A binder for this site on archaeal dephospho-CoA kinase has to satisfy two kinds of chemistry at once. The backbone of an exposed β-strand offers hydrogen bonds that demand precise geometry, while the surrounding side chains mix hydrophobic surface with charged groups that are costly to strip of water. All structures and binding changes described here are outputs of a computational model that assesses predicted interfaces, and none is measured.

Target sequence: MVTVVIVGMPGAGKDVLVSVAAELGFEHVRMGDVVREFASSAGLPSDDKSVGGFANGERIREGADIWAVRTLGKMPSGNVIIDGSRSLAEIAHFMQNLDDVVVVGIDAPEEARYKRLGARGREDDPRDWDEFVARDKREESWGIRKALVSADVMLINAGRLEDFEERCRQVLGELI

Starting binder sequence: EIIIQLFRFKRSEDGKYLLVTFEDEKGKKYKVKVDLKKDPDFEYKYKPAPPQEFYNGLLKEKNQ

The predicted pose of the binder on its target:
């Protein structure tokens, strides 16, 4: 049995990898869902600001790897893909406590990621290039680049979607 | 111009080298052995994608 931990730049295509993993029988674990469950149990509102503040507060109080700890408490059996890890502390905890962990990094050229985020249009997505660059710099300051450096495999979503899907299938298929 | 779609990274047993394999959009595979003492910034500089200079250097060595 294998556990895949995804680390990816915003707009890089993590959802495609998750979709391919589902086709191959992986169970999907969202760390964000774990955060929301704990926030709800603590009586907090479900809005993104409250949940994000709670997640950060718990890292300060309980440790930088707390959300990996809590995610392990909710792991299904079988092959698993974990979505939402952003830090080396979380990845290290998974590696110390699971037998077969593979870190898969996902990235794409800046302009491609910018176009995908613009087409997506979520409230927190950047509205112009300057906001996009500022967000990338903030993600780098929070350690996503260090987490990406730990990747065993990097998937680059630079071309056609079909090509990226096939590479996702290739990588995941080699693990099962 | 060649589009790289996949990188695999493995440290050597002694930790001194990073073994990098990568594949282009046509399925061609390449291997590079990176001396981390000589290029300590390699991983920071080349993620998410290697600069063109790295790639050009690899092709020259292969065709050598």
């Amino acid at each position: 049995m294998v556990t895949v931990v995804i680390v990816g730049m915003p707009g890089a295509g993590k959802d495609v990898l998750v979709s391919v993993a589902a086709e191959l029988g992986f169970e999907h674990v969202r760390m964000g869902d774990v955060v929301r469950e704990f926030a709800s149990s603590a009586g907090l509102p479900s809005d993104d600001k409250s949940v994000g503040g709670f997640a950060n507060g718990e890292r300060i109080r309980e440790g930088a790897d707390i959300w990996a700890v809590r995610t392990l408490g909710k792991m299904p059996s079988g092959n698993v893909i974990i979505d939402g890890s952003r830090s080396l502390a979380e990845i290290a905890h998974f590696m110390q406590n699971l037998d077969d962990v593979v870190v898969v990094g996902i990235d794409a050229p800046e302009e491609a990621r910018y176009k995908r985020l613009g087409a997506r249009g979520r409230e927190d997505d950047p509205r112009d290039w300057d906001e996009f660059v500022a967000r990338d710099k903030r993600e780098e300051s929070w350690g996503i680049r260090k987490a990406l450096v730990s990747a065993d495999v990097m998937l680059i979503n630079a071309g056609r979607l079909e090509d990226f899907e096939e590479r996702c299938r290739q990588v995941l298929g080699e693990l099962i | 111009e060649i589009i790289i779609q996949l990188f695999r990274f493995k440290r050597s047993e002694d930790g001194k080298y990073l073994l990098v394999t990568f594949e282009d959009e046509k399925g061609k595979k390449y291997k590079v052995k990176v001396d981390l003492k000589k290029d300590p910034d390699f991983e920071y500089k080349y993620k998410p994608a290697p600069p063109q200079e790295f790639y050009n250097g690899l092709l020259k060595e292969k065709n050598q």

The binder has 64 residues, and every residue numbered above 100 belongs to the target. At the start, the binder's first strand pairs with the target through backbone hydrogen bonds from Q5 to I156, F7 to M154 and F9 to D152. R8 and E23 form salt bridges with E174 and R167, respectively, while K47 and P48 meet the target helix bearing R145 and V149. Each step makes its replacements in the working design, the best one so far.

The first step combines Q5->N, L6->I and R8->Q, and is predicted to destabilize the complex. The variant cannot be placed reliably, so its contacts are unknown. Asparagine may be too short for Q5's hydrogen bond to target R167, isoleucine reshapes the side chain lying against L155 and V171, and glutamine lacks the charge that pairs with E174.

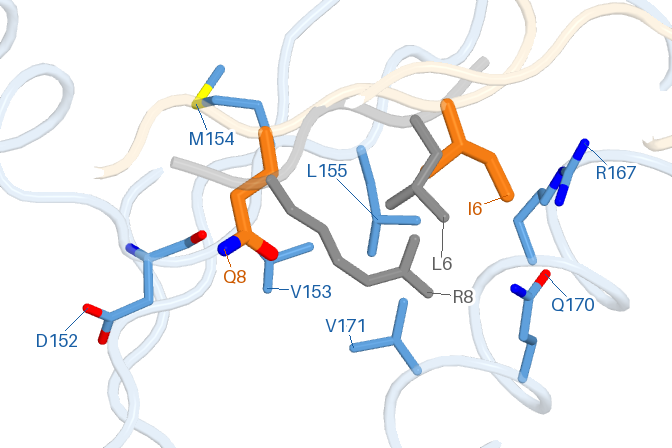
L6->I and R8->Q laid onto the earlier pose near target V153, L155 and V171, with old side chains gray, new ones orange and target residues blue. Dashes in these pictures mark polar contacts in a single prediction; some don't hold up in repeat predictions, and the text doesn't count them.

With L6->A and F9->M, predicted affinity decreases, and the binding mode is again uncertain. Alanine removes most of the surface that L6 presents to target L155 and V171, and methionine puts a flexible chain in place of the ring against M154. Either could loosen the paired strand.

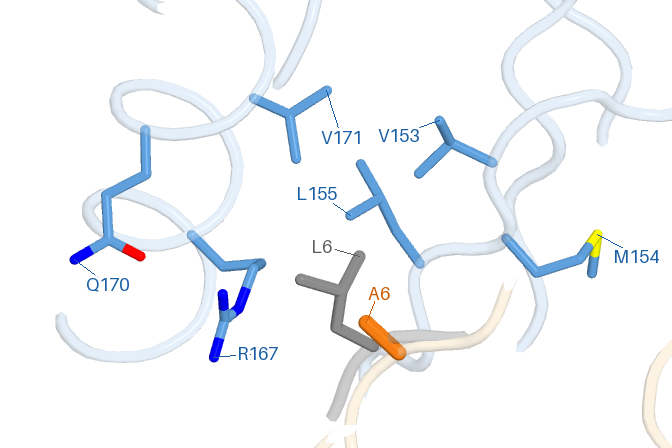
L6->A beside target L155, R167 and V171.

Q5->V, Y44->E and A49->L together are computed to be strongly favorable and enter the working design. V5 keeps the backbone bond to target I156 and rests against R167 instead of hydrogen bonding to it. Valine suits a β-strand, which may steady the pairing. E44 and L49 only graze the target, but binder P48 gains a backbone bond to R145 and contact with V149, and F9 now leans on D152. E23 loses its salt bridge and L6 its contact with V171. The gain cannot be assigned to any one replacement.

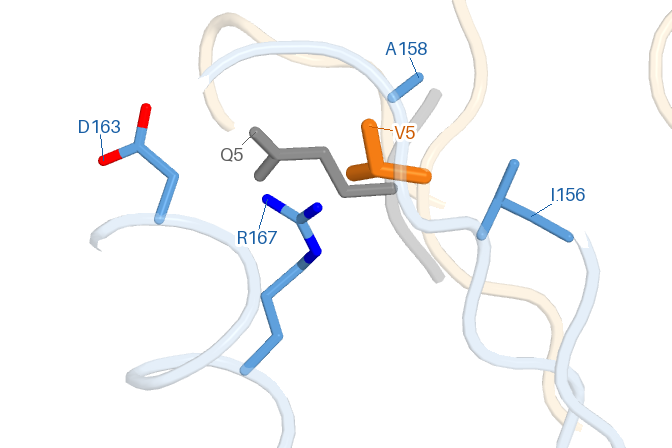
Q5->V near target I156 and R167.

Under F9->L and E43->G, the modelled interface deteriorates sharply and no dependable arrangement emerges. Leucine may not reproduce the ring's fit against target D152 and M154. E43 only brushes V149, but glycine could weaken the binder's first helix, which also carries K47.

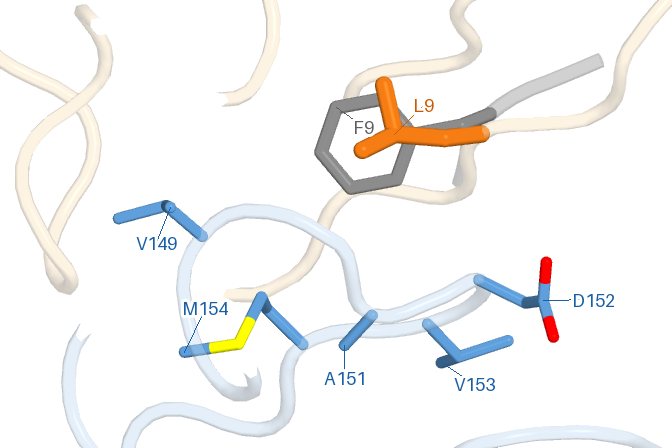
F9->L near target D152 and M154.

The next step, I4->L, F7->A, E43->F and K47->A, is predicted to destabilize the complex greatly, leaving its geometry unresolved. Positions 4 and 43 are peripheral, so the alanines are the likelier causes. One removes the ring covering target M154 and I156. The other removes a lysine that lies along L148 and V149 and hydrogen bonds to the backbone of V149 and A151.

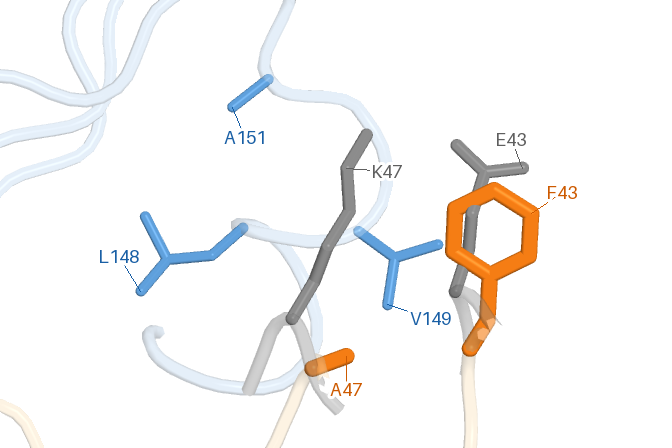
K47->A and E43->F laid onto the earlier pose near target L148, V149 and A151.

V5->M, P50->S, F54->M and G57->F are computed to be unfavorable. M5 keeps its backbone bond but reaches toward target D163 and F164 instead of R167, and serine gives up P50's contact with R145. Positions 54 and 57 stay off the target. Binder E23 regains its salt bridge, evidently without making up the difference.

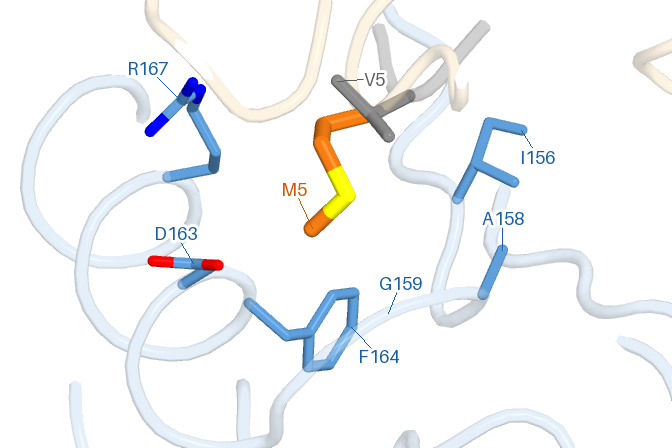
V5->M near target D163, F164 and R167.

Predicted affinity decreases steeply with E43->V, L49->Y and P51->T. In the working design, P51 sits against target D107 and I156, and threonine loses that contact. Y49 settles on R145, while binder P50 moves from R145 to D107, M154 and I156. V43 remains marginal. The rearrangement suggests that proline 51 helps position the loop leading into the binder's second helix.

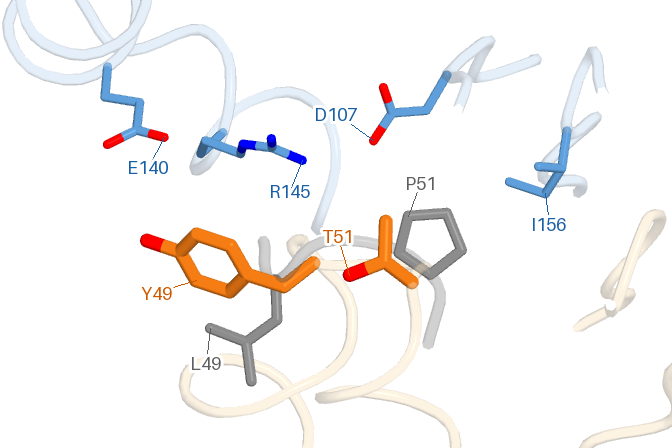
L49->Y and P51->T near target D107, R145 and I156.

Pairing I4->V with F9->R is computed to be highly unfavorable. V4 skims target I156 just as isoleucine does. R9, however, abandons the backbone bond to D152 and the contact with M154, and bonds to the backbone of L148 and V149. Binder K47 and P48 lose their hydrogen bonds to that region, so the arginine probably competes with the lysine for the end of the target helix.

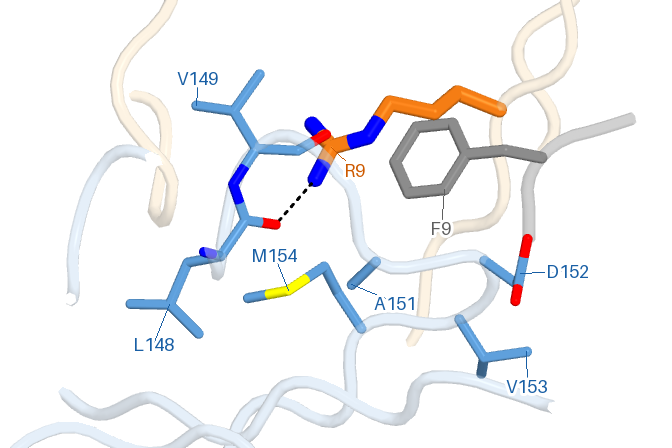
F9->R near target L148, V149, D152 and M154.

V5->M, F9->Y and P51->L make the modelled interface deteriorate markedly. M5 again turns toward target D163 and F164. Y9 preserves the strand pairing and the M154 contact, though it no longer leans on D152. L51 leaves D107 and I156, and P50 leaves R145. Leucine's failure to hold this spot suggests that proline's shape matters more than hydrophobicity alone.

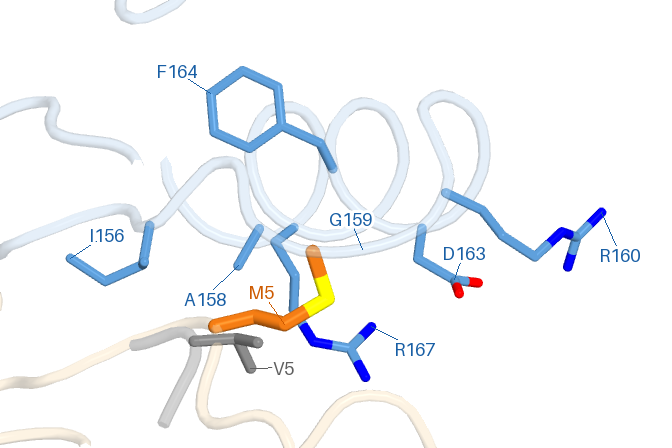
V5->M near target I156, D163 and F164.

K47->R with L49->F is predicted to destabilize the complex severely. Arginine retains the bonds to the target backbone at V149 and A151 but no longer lies along L148. F49 finds P109 and I156, while binder P48 loses its backbone bond to R145 and shifts from V149 toward L148 and M154. The larger side chains seem to gain contacts at the price of displacing the loop.

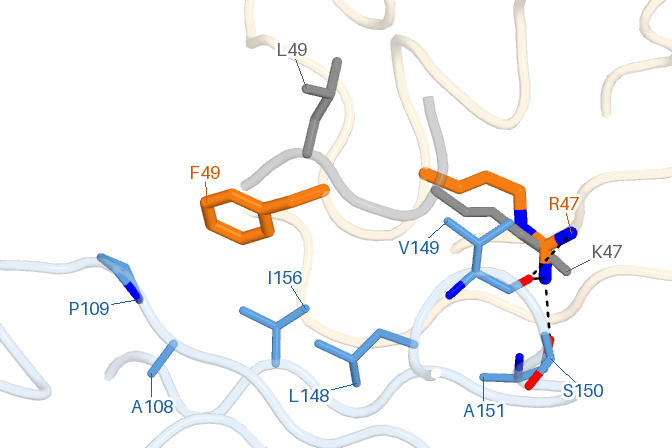
K47->R and L49->F near target P109, V149, A151 and I156.

With F7->N, R8->A and E43->D, predicted affinity decreases greatly and the model finds no trustworthy placement. Asparagine offers a small polar group to the hydrophobic M154 and I156, and alanine cannot form the salt bridge with E174. Both losses are plausible causes, and aspartate may also suit the binder's helix less well.

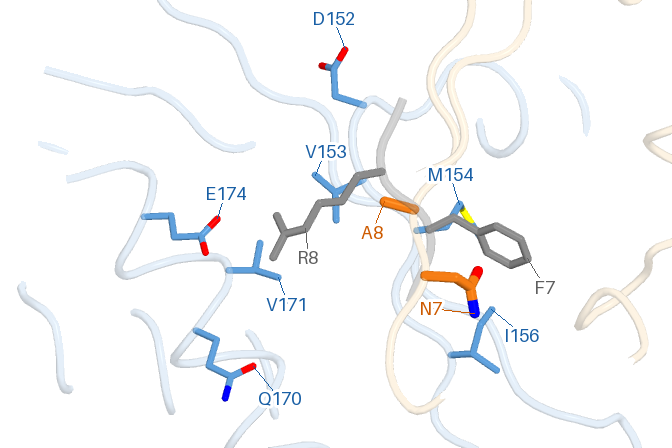
F7->N and R8->A near target M154, I156 and E174.

F7->L, R8->E, P50->V and P51->G are computed to be very unfavorable, also without a reliable structure. Leucine keeps position 7 hydrophobic but loses the flat ring, and E8 would bring a negative charge toward target E174. Removing both prolines probably loosens the segment that meets R145, D107 and I156.

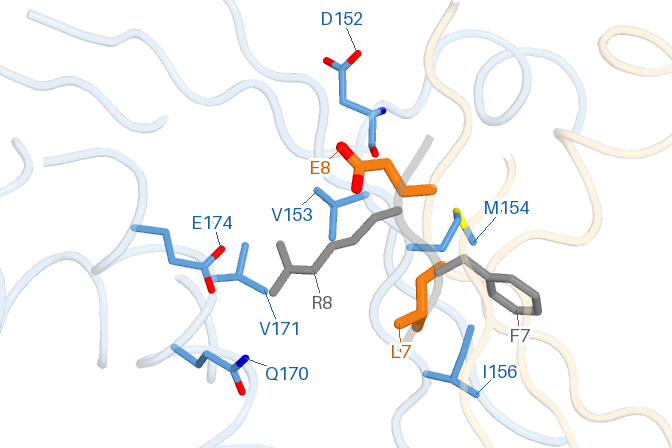
F7->L and R8->E laid onto the earlier pose near target M154, I156 and E174.

The modelled interface improves with I4->P and K37->Q, and both join the working design. The contacts do not explain the gain: position 4 still only grazes target I156, and position 37, in a loop, stays away from the target. Proline might restrain the backbone just ahead of the pairing strand.

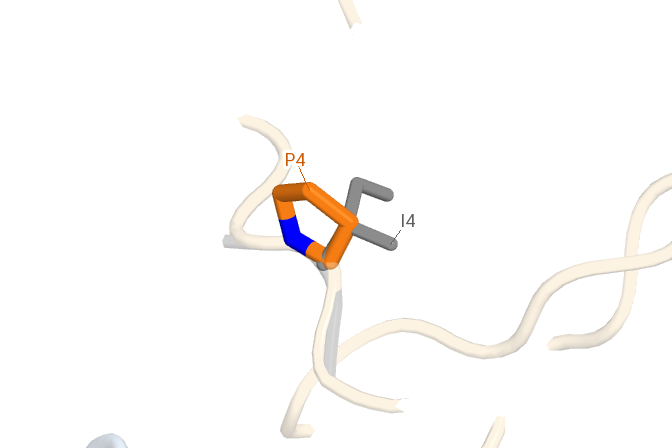
I4->P, with no target residue close enough to be drawn.

P4->W, K47->L and P51->N are predicted to destabilize the complex substantially. Despite its size, W4 makes only glancing contact with target I156. L47 still lies along L148 and V149 but has no amino group to bond to the target backbone. N51 leaves D107 and I156, and binder P48 lets go of R145. Hydrophobic contact at position 47 appears to supply only part of what lysine does.

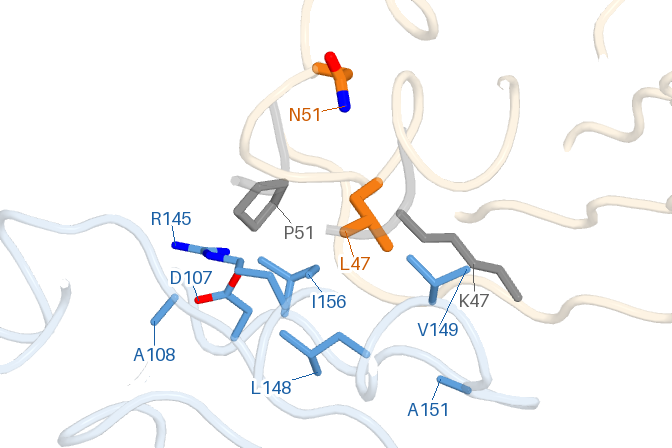
K47->L and P51->N near target D107, L148, V149 and I156.

Predicted affinity decreases sharply for V5->Y, P48->E, L49->W and P50->D, and the variant's position on the target is unclear. Tyrosine may crowd the space by I156 and R167. The acidic residues could in principle pair with target R145, but they replace the prolines resting against it and, together with tryptophan, probably reshape the loop.

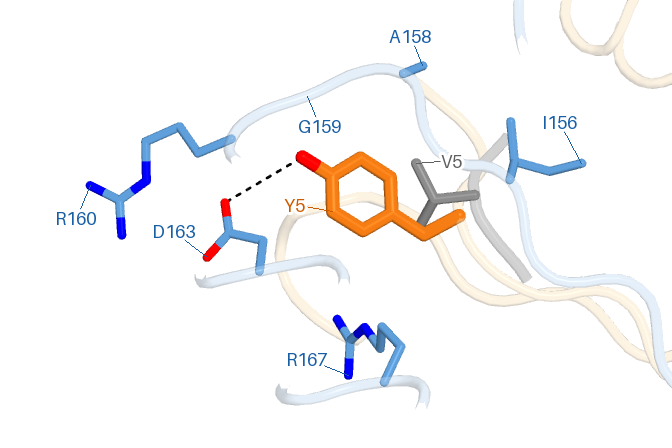
V5->Y near target I156, D163 and R167.

V5->D, F7->I and P48->L cause a large deterioration in the modelled interface. Both D5 and binder E23 form salt bridges with target R167, and positions 5 and 7 keep their backbone bonds. Yet I7 no longer covers M154 and I156, L48 comes away from R145 and V149, and P51 loses D107. Added charge pairing apparently cannot offset the lost fit.

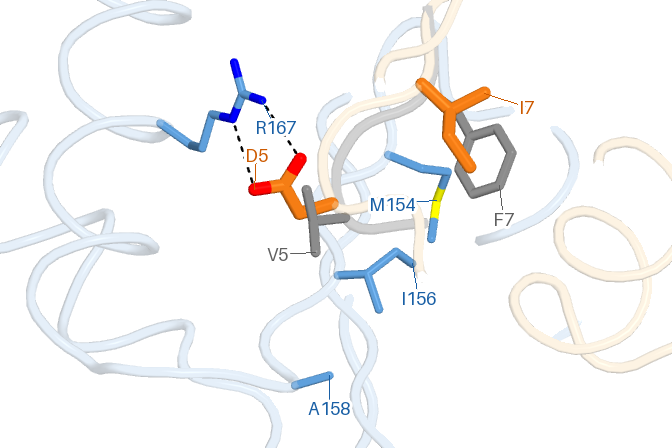
V5->D and F7->I near target M154, I156 and R167.

I3->Q and L6->T leave predicted affinity essentially unchanged, and the working design stays as it is. Q3 gives up a faint contact with target A158. T6 trades leucine's firm contact with L155 and V171 for light touches across that area, while binder R8 gains contact with V153. Threonine's preference for strands may compensate for its smaller surface.

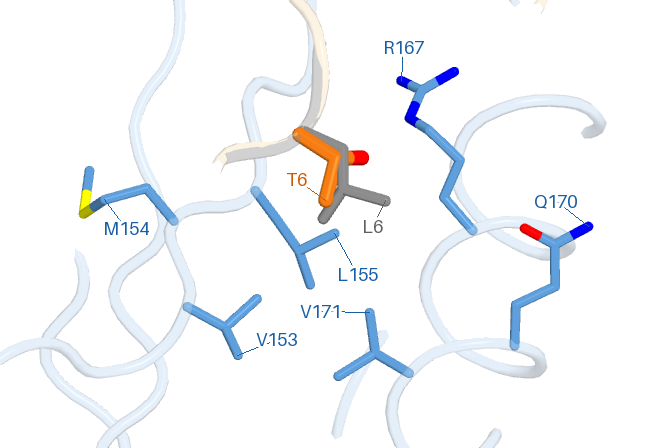
L6->T near target V153, L155 and V171.

E1->Q, K29->T, F54->I and G57->I are predicted to stabilize the complex and are carried forward. Of these, only I54 reaches the target, settling on M154, which binder K47 now also touches. F9 loses its side-chain contact with D152, and P50 leaves R145. Fuller burial of M154 is a plausible reason for the gain, though replacing glycine could also firm up the second helix.

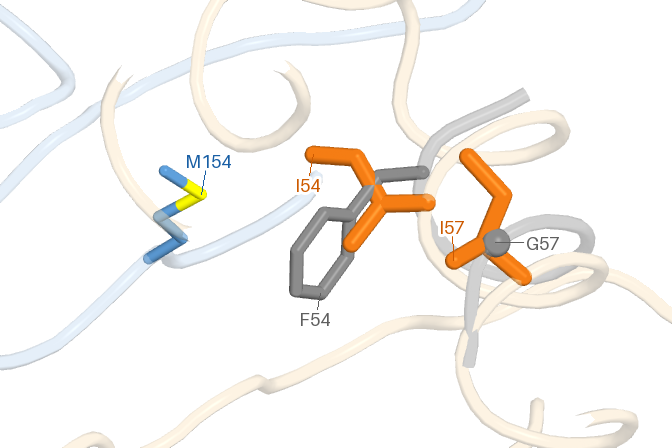
F54->I and G57->I, shown with target M154.

This working design is the best overall, with a confidently modelled interface and a predicted affinity far above that of the start. It carries E1->Q, I4->P, Q5->V, K29->T, K37->Q, Y44->E, A49->L, F54->I and G57->I.

Final binder sequence: QIIPVLFRFKRSEDGKYLLVTFEDEKGKTYKVKVDLQKDPDFEEKYKPLPPQEIYNILLKEKNQ

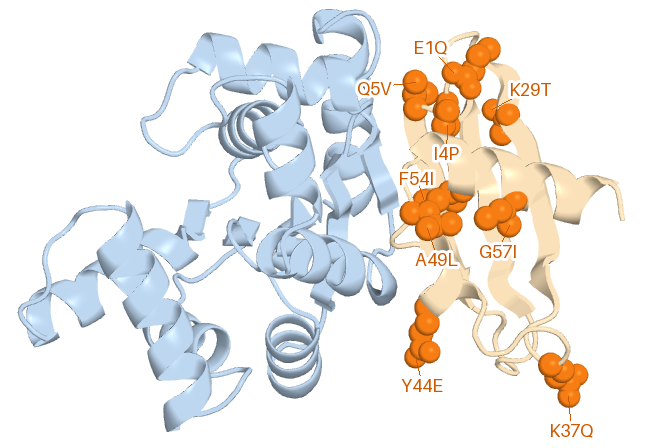
The whole final complex, with the target pale blue, the binder pale orange and side chains that differ from the start as orange spheres.

For this target, the predictions favor a binder strand that pairs with the backbone of I156, M154 and D152 through positions 5, 7 and 9. Because every step changes several residues, the side-chain preferences are inferences. The favored strand has a compact valine at 5 against R167, phenylalanines at 7 and 9 over M154, and an arginine at 8 for E174. Position 6 holds leucine against L155 but appears to tolerate threonine.

Beside the strand, the predictions favor lysine at 47 to bond to the backbone of V149 and A151, proline at 48 against R145 and V149, proline at 51 against D107 and I156, and isoleucine at 54 to help enclose M154. They argue against long, bulky or acidic residues at 5, aromatic bulk at 49, and replacing the phenylalanines, R8, K47 or the loop-end prolines at 48 and 51. Extra salt bridges to R167 do not compensate in the model when these close-fitting contacts are disturbed.